# Building a binder for a cytochrome c heme site: what each side chain contributes

One phenylalanine stands out at this site. It is the only aromatic residue among the target residues that the binder covers, and it lies on a helix beside an arginine, with a nonpolar strand nearby. The target is a cytochrome c from Geobacter, a protein of the family that carries electrons by means of heme. The binder is a small designed protein of 65 residues.

Target sequence: MRRMLATCLFATLFGTLPAFGAEGDAVPRARMAADRLSATLRERVMIVMKEKGPAEAVKVCFAEAQKLTAELARTEHLSIRRTSLKIRNPANSPDPFERSALERLAAMKEQGSLPGEMIVPARVGGKQVLRYVKPILVQPGCLVCHGAEDSIPPEVKTHLQACYPGDRATGFAAGDLRGIVSVVVEE

Starting binder sequence: MNEYIFIYRVGNKYGLLQARDGQPIGPPIYVDDEDDLIAAVESALKDNPSLDFTKEELLALHEEV

Folding the sequences together gives this model.
């Protein structure tokens, strides 16, 4: 039992918003942050792709994605990142939990039972946290940068090699598990 | 320690899967309603005393639509 809920009478009134509301909010907060990150990054890439093409969108992703992710983490007061077993940016390599989550989601997808999100209670440094995971699936529009090597335009390959020399995030088909959004909410 | 209890929904069922070091400890458990999910999680907590949950967290899970 984590906490006594504030059923005490406070007689007064008002003005005590118990911290338990924040704990009851951990899953919705994580979900909103994951959805907002995906929408923010997708919108930015889509604008550049429409205006300047997919090769320039690679440069924008290289220049901006980590910064946009860090800003959302700061604004929402939580840890959030994208990660994958097939990484494009080495800074997004999975930790042991994230690797386990990715492997479980891949197995679930193969069995036709991929969930839309997972939660995992955990302790980090003696502190109770909630870990939240949301799968990222490849959309058809992603294949220009993530598809089969021979289907990626040469100008896009040039930018991928310049921005991400160790890139492993190609060879996907639409609907494949690209990675996860990984969120940690302190409780 | 790398033991995890993954909790999720698929269709109109709740799922629970325990894994250690990336490998499932056993098959997933699927249940139909919230009371059965809470009982399954409480049982898993007895086997994993370093973990803790609230009912509110469990009940906040969405079915992927």
């Amino acid at each position: 039992m984590r906490r006594m809920l504030a059923t005490c009478l406070f007689a007064t009134l008002f003005g005590t918003l118990p911290a338990f509301g924040a704990e009851g909010d951990a899953v919705p907060r994580a979900r909103m942050a994951a959805d907002r990150l995906s929408a923010t990054l997708r919108e930015r890439v889509m604008i550049v792709m429409k205006e300047k093409g997919p090769a320039e969108a690679v440069k924008v992703c290289f220049a901006e994605a980590q910064k946009l992710t860090a800003e959302l983490a700061r604004t929402e007061h939580l840890s959030i990142r994208r990660t994958s077993l097939k990484i494009r940016n080495p800074a997004n390599s999975p930790d042991p939990f994230e690797r386990s989550a990715l492997e479980r989601l891949a197995a679930m997808k193969e069995q036709g039972s991929l969930p839309g999100e997972m939660i995992v209670p955990a302790r980090v440094g003696g502190k109770q946290v909630l870990r939240y995971v949301k799968p990222i699936l490849v959309q058809p529009g992603c294949l220009v940068c993530h598809g089969a090597e021979d289907s990626i335009p040469p100008e896009v390959k040039t930018h991928l090699q310049a921005c991400y020399p160790g890139d492993r995030a190609t060879g996907f088909a639409a609907g494949d598990l690209r990675g996860i959004v990984s969120v940690v909410v302190e409780e | 320690m790398n033991e995890y209890i993954f909790i999720y929904r698929v269709g109109n069922k709740y799922g629970l899967l325990q894994a250690r070091d990336g490998q499932p400890i056993g098959p997933p458990i699927y249940v139909d309603d919230e009371d059965d999910l809470i009982a399954a999680v409480e049982s898993a907590l007895k086997d994993n005393p370093s973990l803790d949950f609230t009912k509110e967290e469990l009940l906040a899970l969405h079915e992927e639509v």

The structures and the outcomes here both come from a prediction model, not from measurements, and may not match how these proteins really bind.

## The site and the starting interface

The phenylalanine is the target's F97. Its helix also carries S100, A101, R104 and M108, and the nearby strand carries M118, I119 and V120. In the starting design, strand 1 of the binder lies across this surface. Y4 and F6 pack against F97, I7 pairs backbone to backbone with target I119, and Y8 and V10 reach target P115. Helix 2 of the binder covers target V27 and R31, and the loop before it meets target P121 and A122.

Each trial changes the parent sequence, meaning the best design so far. A substitution is carried forward only if the prediction improves.

## The end of helix 2

Trial 1 is E64K. E64 sits near the end of the binder's helix 2 and makes only slight contact with target G116. The variant comes out ahead in the prediction and becomes the parent sequence. K64 now packs against target V27, and its backbone hydrogen-bonds to target R31. Lysine's long hydrocarbon chain may suit V27, but the whole pose also shifts: D52 of the binder gains a salt bridge with target R123, so the gain may not be local.

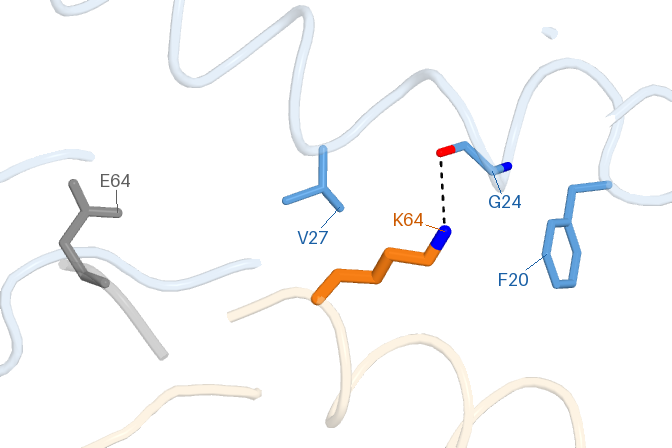
E64K, with the old binder laid onto the new pose: old side chain gray, new one orange, and target residues F20, G24 and V27 blue. In every panel, a dashed line is a polar contact in that particular model; some don't hold up in repeat predictions, and the text doesn't count them.

## Strand 1 across the phenylalanine

Trial 2 is Y4F, which removes only a hydroxyl. Y4 packs on target F97 and V120. The variant is inferior by the score, and the parent sequence stands. F4 keeps both contacts, so they do not explain the drop. The missing hydroxyl may matter, since it hydrogen-bonds to the backbone of F97 in the starting design, though that bond is not seen in the current parent.

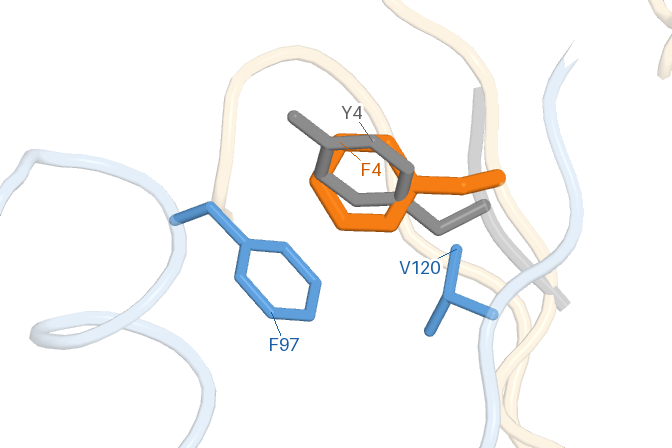
Y4F beside target residues F97 and V120.

Trial 3 is R9W. R9, farther along strand 1, only grazes target P115 and G116. The variant is a far poorer predicted binder and is dropped. W9 packs on target E117, but the pose shifts, and contacts are lost elsewhere: F6 leaves target A101 and P24 leaves target R104. Tryptophan's bulk is perhaps hard to fit here without disturbing its neighbors.

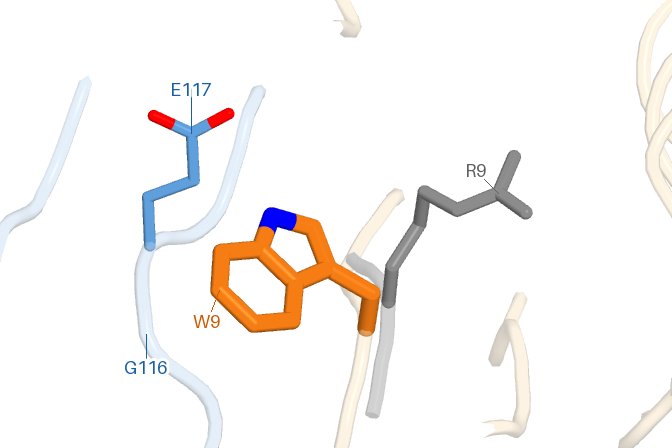
R9W near target residues G116 and E117.

Trial 4 is F6K. F6 is the binder's central aromatic residue, packed on target F97, A101, R104, M118 and V120. The substitution comes out far behind in the prediction, and the parent sequence is kept. The model no longer places the binder with confidence. A likely reason is that lysine brings a positive charge into a mostly nonpolar pocket that already holds the positive R104.

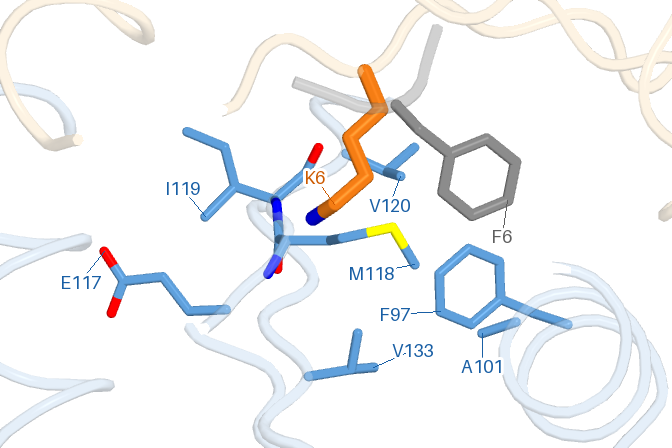
F6K laid onto the earlier design's pose, with target residues including F97, A101, M118 and V120.

Trial 5 is F6M + Y30R. F6 has the contacts just described, while Y30, on strand 3, scarcely meets target S113. The pair is level with the parent sequence by the score, so nothing is carried forward. M6 keeps R104, M118 and V120 but loses F97 and A101, and R30 hydrogen-bonds to S113. Methionine is nonpolar and flexible, so it may replace part of the ring's packing, but the new bond at R30 could also be hiding a cost.

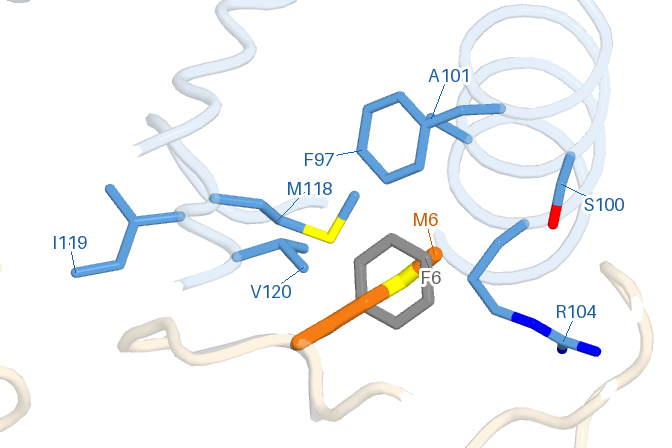
F6M among target residues F97, S100, A101, R104, M118, I119 and V120.

Trial 6 is Y8H + L17F. Y8 packs on target M108, P115 and M118, and L17, on strand 2, packs on target R104. The double variant is a far poorer predicted binder, and the parent sequence remains. No reliable placement survives. Histidine is smaller and more polar than tyrosine, which may suit this nonpolar patch badly, but the trial cannot say which substitution does the harm.

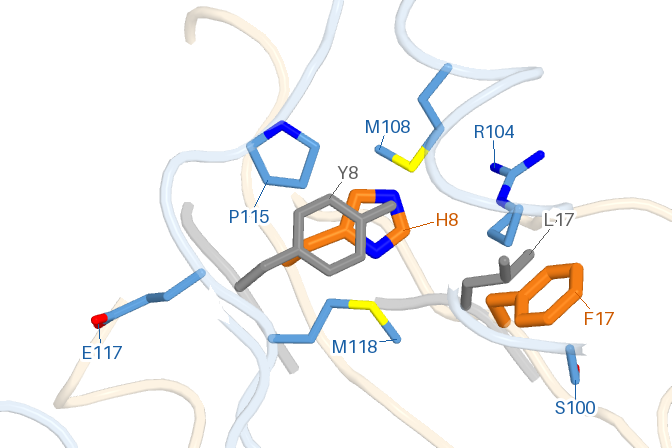
Y8H and L17F, with target residues including R104, M108, P115 and M118.

Trial 7 is Y8I, a test of the same tyrosine on its own. It is far inferior by the score and is not kept. Again the predicted pose is lost. Isoleucine is nonpolar, so greasiness alone does not seem to be enough at this position. The size of the tyrosine side chain may be what counts.

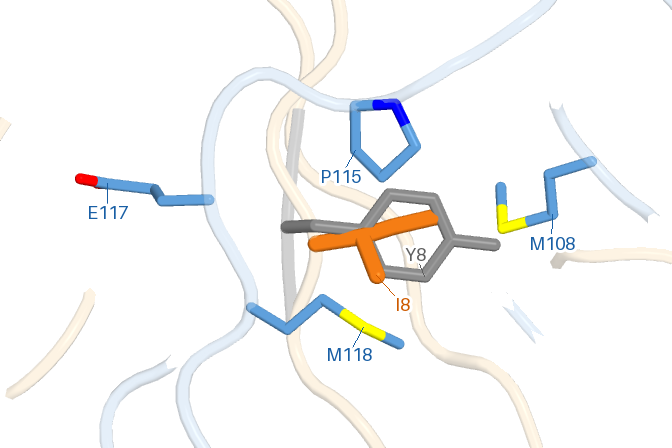
Y8I near target residues M108, P115, E117 and M118.

Trial 8 is F6I, which swaps the ring facing F97, A101, R104, M118 and V120 of the target for a branched aliphatic chain. It comes out far behind in the prediction, and the parent sequence stands. The model cannot settle on a pose. Isoleucine is nonpolar but smaller than phenylalanine, so it probably fills less of the space between the target's helix and strand.

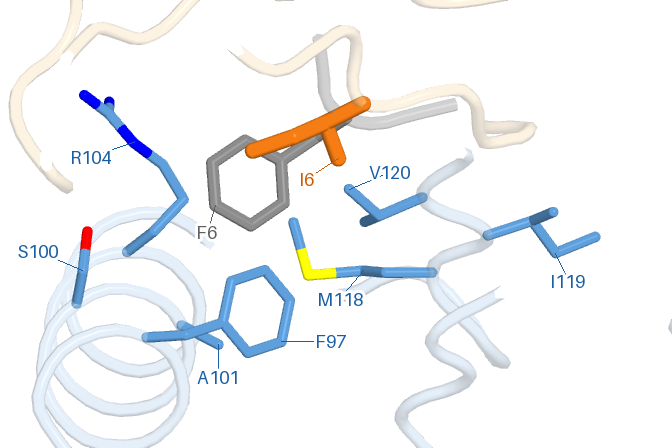
F6I among target residues F97, S100, A101, R104, M118, I119 and V120.

## Strand 1 and the C-terminal tail

Trial 9 is I7L + V65L. I7 pairs with target I119 through the backbone and also packs on it, while V65, the binder's last residue, packs on I119 too. The pair is a better predicted binder, and both substitutions join the parent sequence. L7 keeps the contacts of I7, and L65 adds target E117 to I119. The slightly longer side chain at 65 may account for that extra reach, though the trial does not separate the two changes.

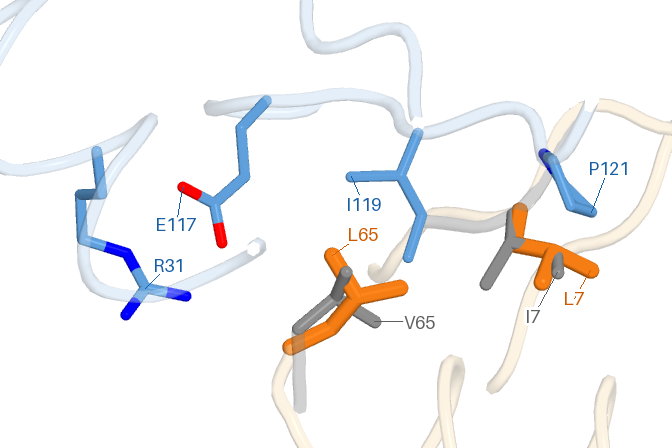
I7L and V65L beside target residues R31, E117, I119 and P121.

## The P24 loop, helix 2 and strand 1 again

Trial 10 is P24L + L58K. P24, in a binder loop, packs on target R104, and L58, on helix 2, packs on target P121. The double variant is far inferior by the score and is discarded. No confident arrangement remains for either residue. Placing a charge where a leucine meets a proline is a plausible cause, but P24L is not ruled out.

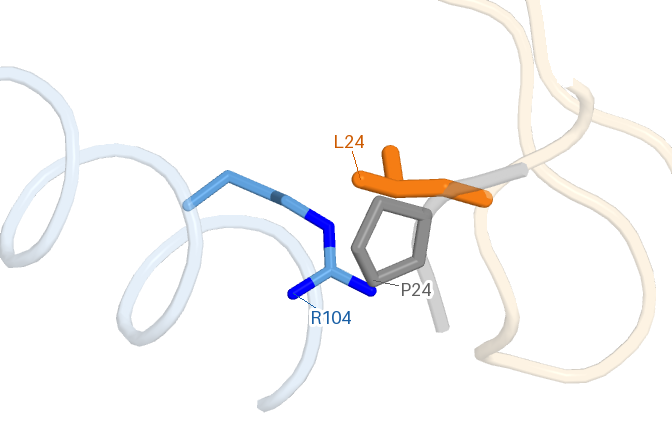
P24L beside target residue R104.

Trial 11 is V10S + L61I. V10, on strand 1, packs on target S113 and P115, and L61, on helix 2, packs on target P121 and L130. The result is a far poorer predicted binder, and the parent sequence is unchanged. S10 scarcely reaches S113 and loses P115, whereas I61 keeps its contacts and adds I119. The small, polar serine is therefore the likelier problem, though neither change is tested alone.

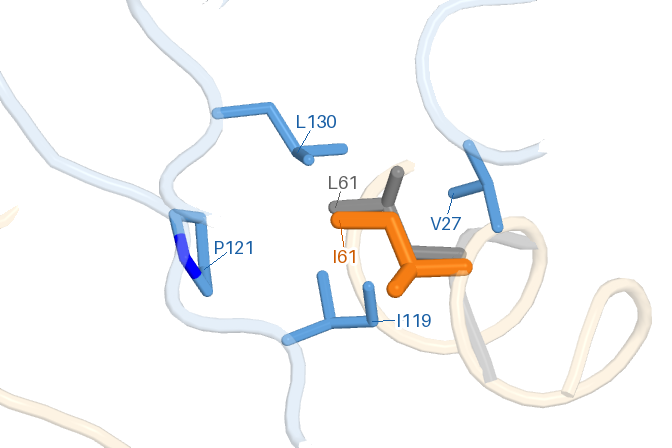
L61I near target residues V27, I119, P121 and L130.

Trial 12 is R9K, a gentler change at a residue that only brushes target P115 and G116. It comes out behind in the prediction, and R9 stays. K9 still grazes P115, K64 of the binder gains a salt bridge with target D25, and F6 loses its contact with target R104. Lysine keeps the positive charge, so charge alone does not explain the preference for arginine, and the contacts offer no clear answer.

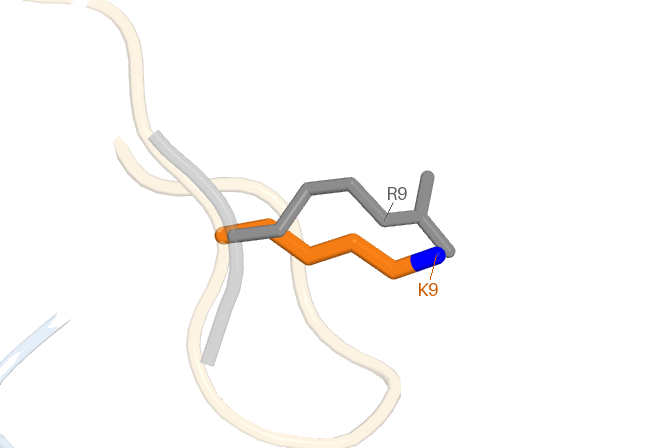
R9K, at a spot where no target residue lies close enough to be drawn.

Trial 13 is F6L + P24L. F6 packs on target F97, A101, R104, M118 and V120, and P24 on target R104. The pair is a far poorer predicted binder, so neither substitution is kept. L24 gains backbone hydrogen bonds to target S100 and R104, and packs on both and on A101. L6, however, loses A101 and R104, and Y4 loses F97. The smaller side chain at position 6 may cost more than the new loop contacts return, but the two effects are not separated.

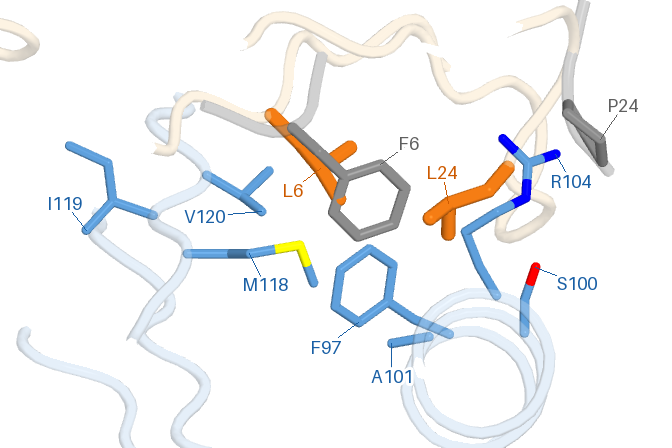
F6L and P24L among target residues including F97, S100, R104 and M118.

## The loop facing R123

Trial 14 is D52N. D52 meets target R123 in three ways: a hydrogen bond from its backbone, packing, and a salt bridge. The variant is on a par with the parent sequence by the score, so D52 stays. N52 keeps only the backbone hydrogen bond. Asparagine is neutral, so the salt bridge is gone, and it seems to add little to the prediction here.

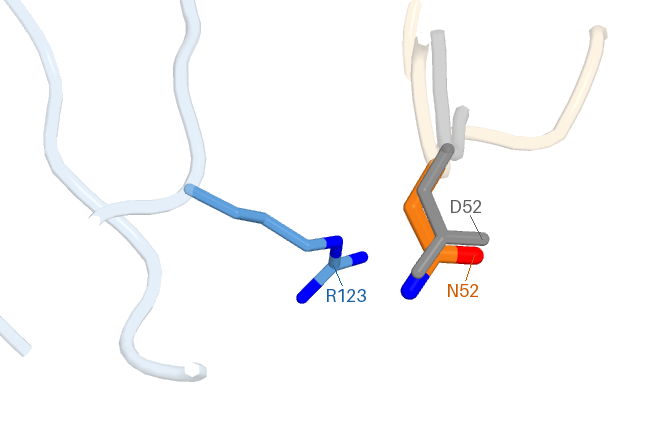
D52N beside target residue R123.

## Strand 2 facing R104

Trial 15 is A19E + N48S. Neither A19, on strand 2, nor N48, in a loop, has a steady contact with the target. The pair comes out ahead in the prediction and becomes the parent sequence. E19 hydrogen-bonds to target S100, and it packs on target R104 and forms a salt bridge with it. S48 still touches nothing steadily. The opposite charges of E19 and R104 are the likelier source of the gain, though F6 loses its contact with R104, and the pair is not split.

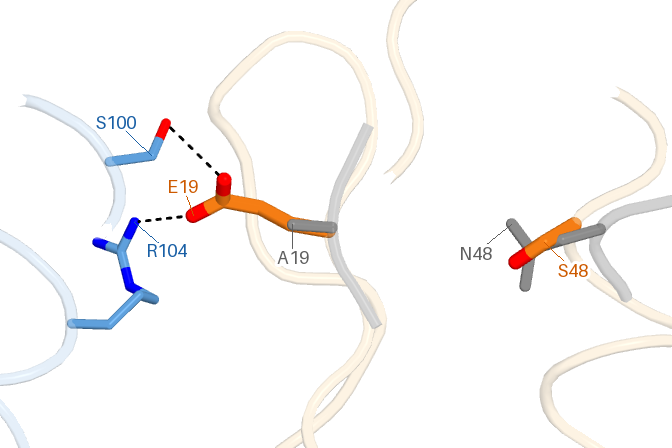
A19E and N48S, with target residues S100 and R104.

Trial 16 is Y30F + L61K. Y30 packs on target S113, and L61 on target P121 and L130. The variant matches the parent sequence in the prediction, and no change is carried forward. F30 and K61 keep those contacts, and K61 adds a salt bridge with target E187. Lysine's long chain can plausibly serve both the nonpolar residues and the acid, but the extra bond brings no visible overall gain.

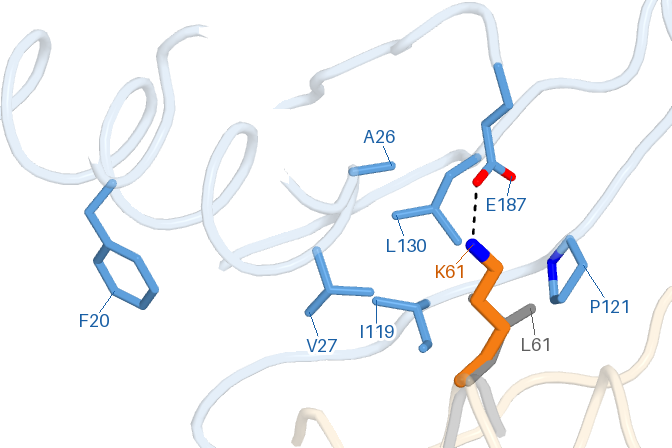
L61K near target residues including P121, L130 and E187.

Trial 17 is E19L + Y30L. E19 holds target S100 and R104 as described above, and Y30 packs on target S113. By the score, this variant is neither superior nor inferior, and the parent sequence stays. L19 still packs on R104 but gives up the hydrogen bond and the salt bridge, while L30 has no steady contact. Packing on R104 may supply much of what position 19 offers, unless a benefit from L30 masks a loss.

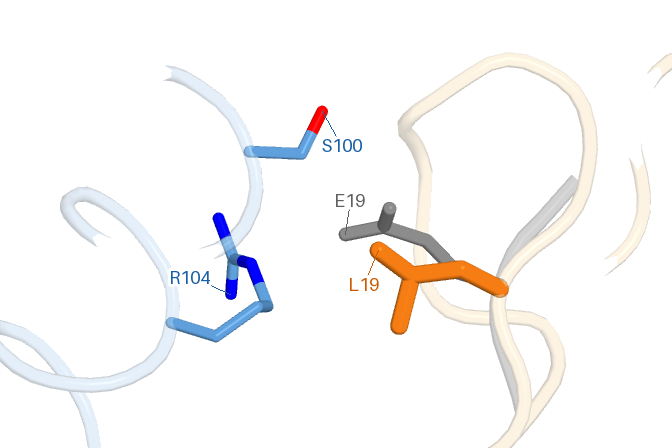
E19L beside target residues S100 and R104.

The best design overall is therefore the parent left by trial 15. It carries I7L, A19E, N48S, E64K and V65L, and it is a far better predicted binder than the starting design.

Final binder sequence: MNEYIFLYRVGNKYGLLQERDGQPIGPPIYVDDEDDLIAAVESALKDSPSLDFTKEELLALHEKL

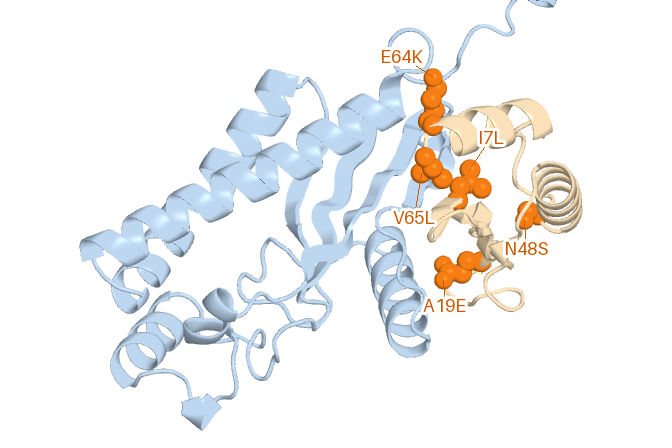
The whole final complex, with the target pale blue, the binder pale orange, and the side chains that differ from the start shown as orange spheres.

## What this target wants from a binder

The predictions favor a strand with large side chains laid across F97 and the nonpolar strand beside it. Position 6 wants a phenylalanine. Lysine and isoleucine each fail badly there alone, leucine does so alongside P24L, and methionine holds level only in company with Y30R. Position 8 wants a tyrosine against M108, P115 and M118, and position 4 a tyrosine rather than a phenylalanine. Position 9 favors arginine over lysine and, much more strongly, over tryptophan, even though it hardly touches the target.

Around this core, the advice is softer. Lysine at 64 is favored next to V27 and R31. Leucines at 7 and 65 are favored as a pair near I119. Glutamate at 19 suits R104 on charge grounds, but its gain arrives with N48S, and leucine there, combined with Y30L, scores the same. Positions 30 and 52 look tolerant, with the caution that position 30 is only ever changed alongside another residue.

The predictions warn most clearly against putting a charge or a smaller side chain at position 6, or shrinking the tyrosine at 8. Replacing P24, making V10 polar, or placing a charge at L58 also looks risky, although each of those appears only in a losing pair. A new contact is no guarantee of a better score: several variants gain hydrogen bonds or salt bridges and still do no better than their parent.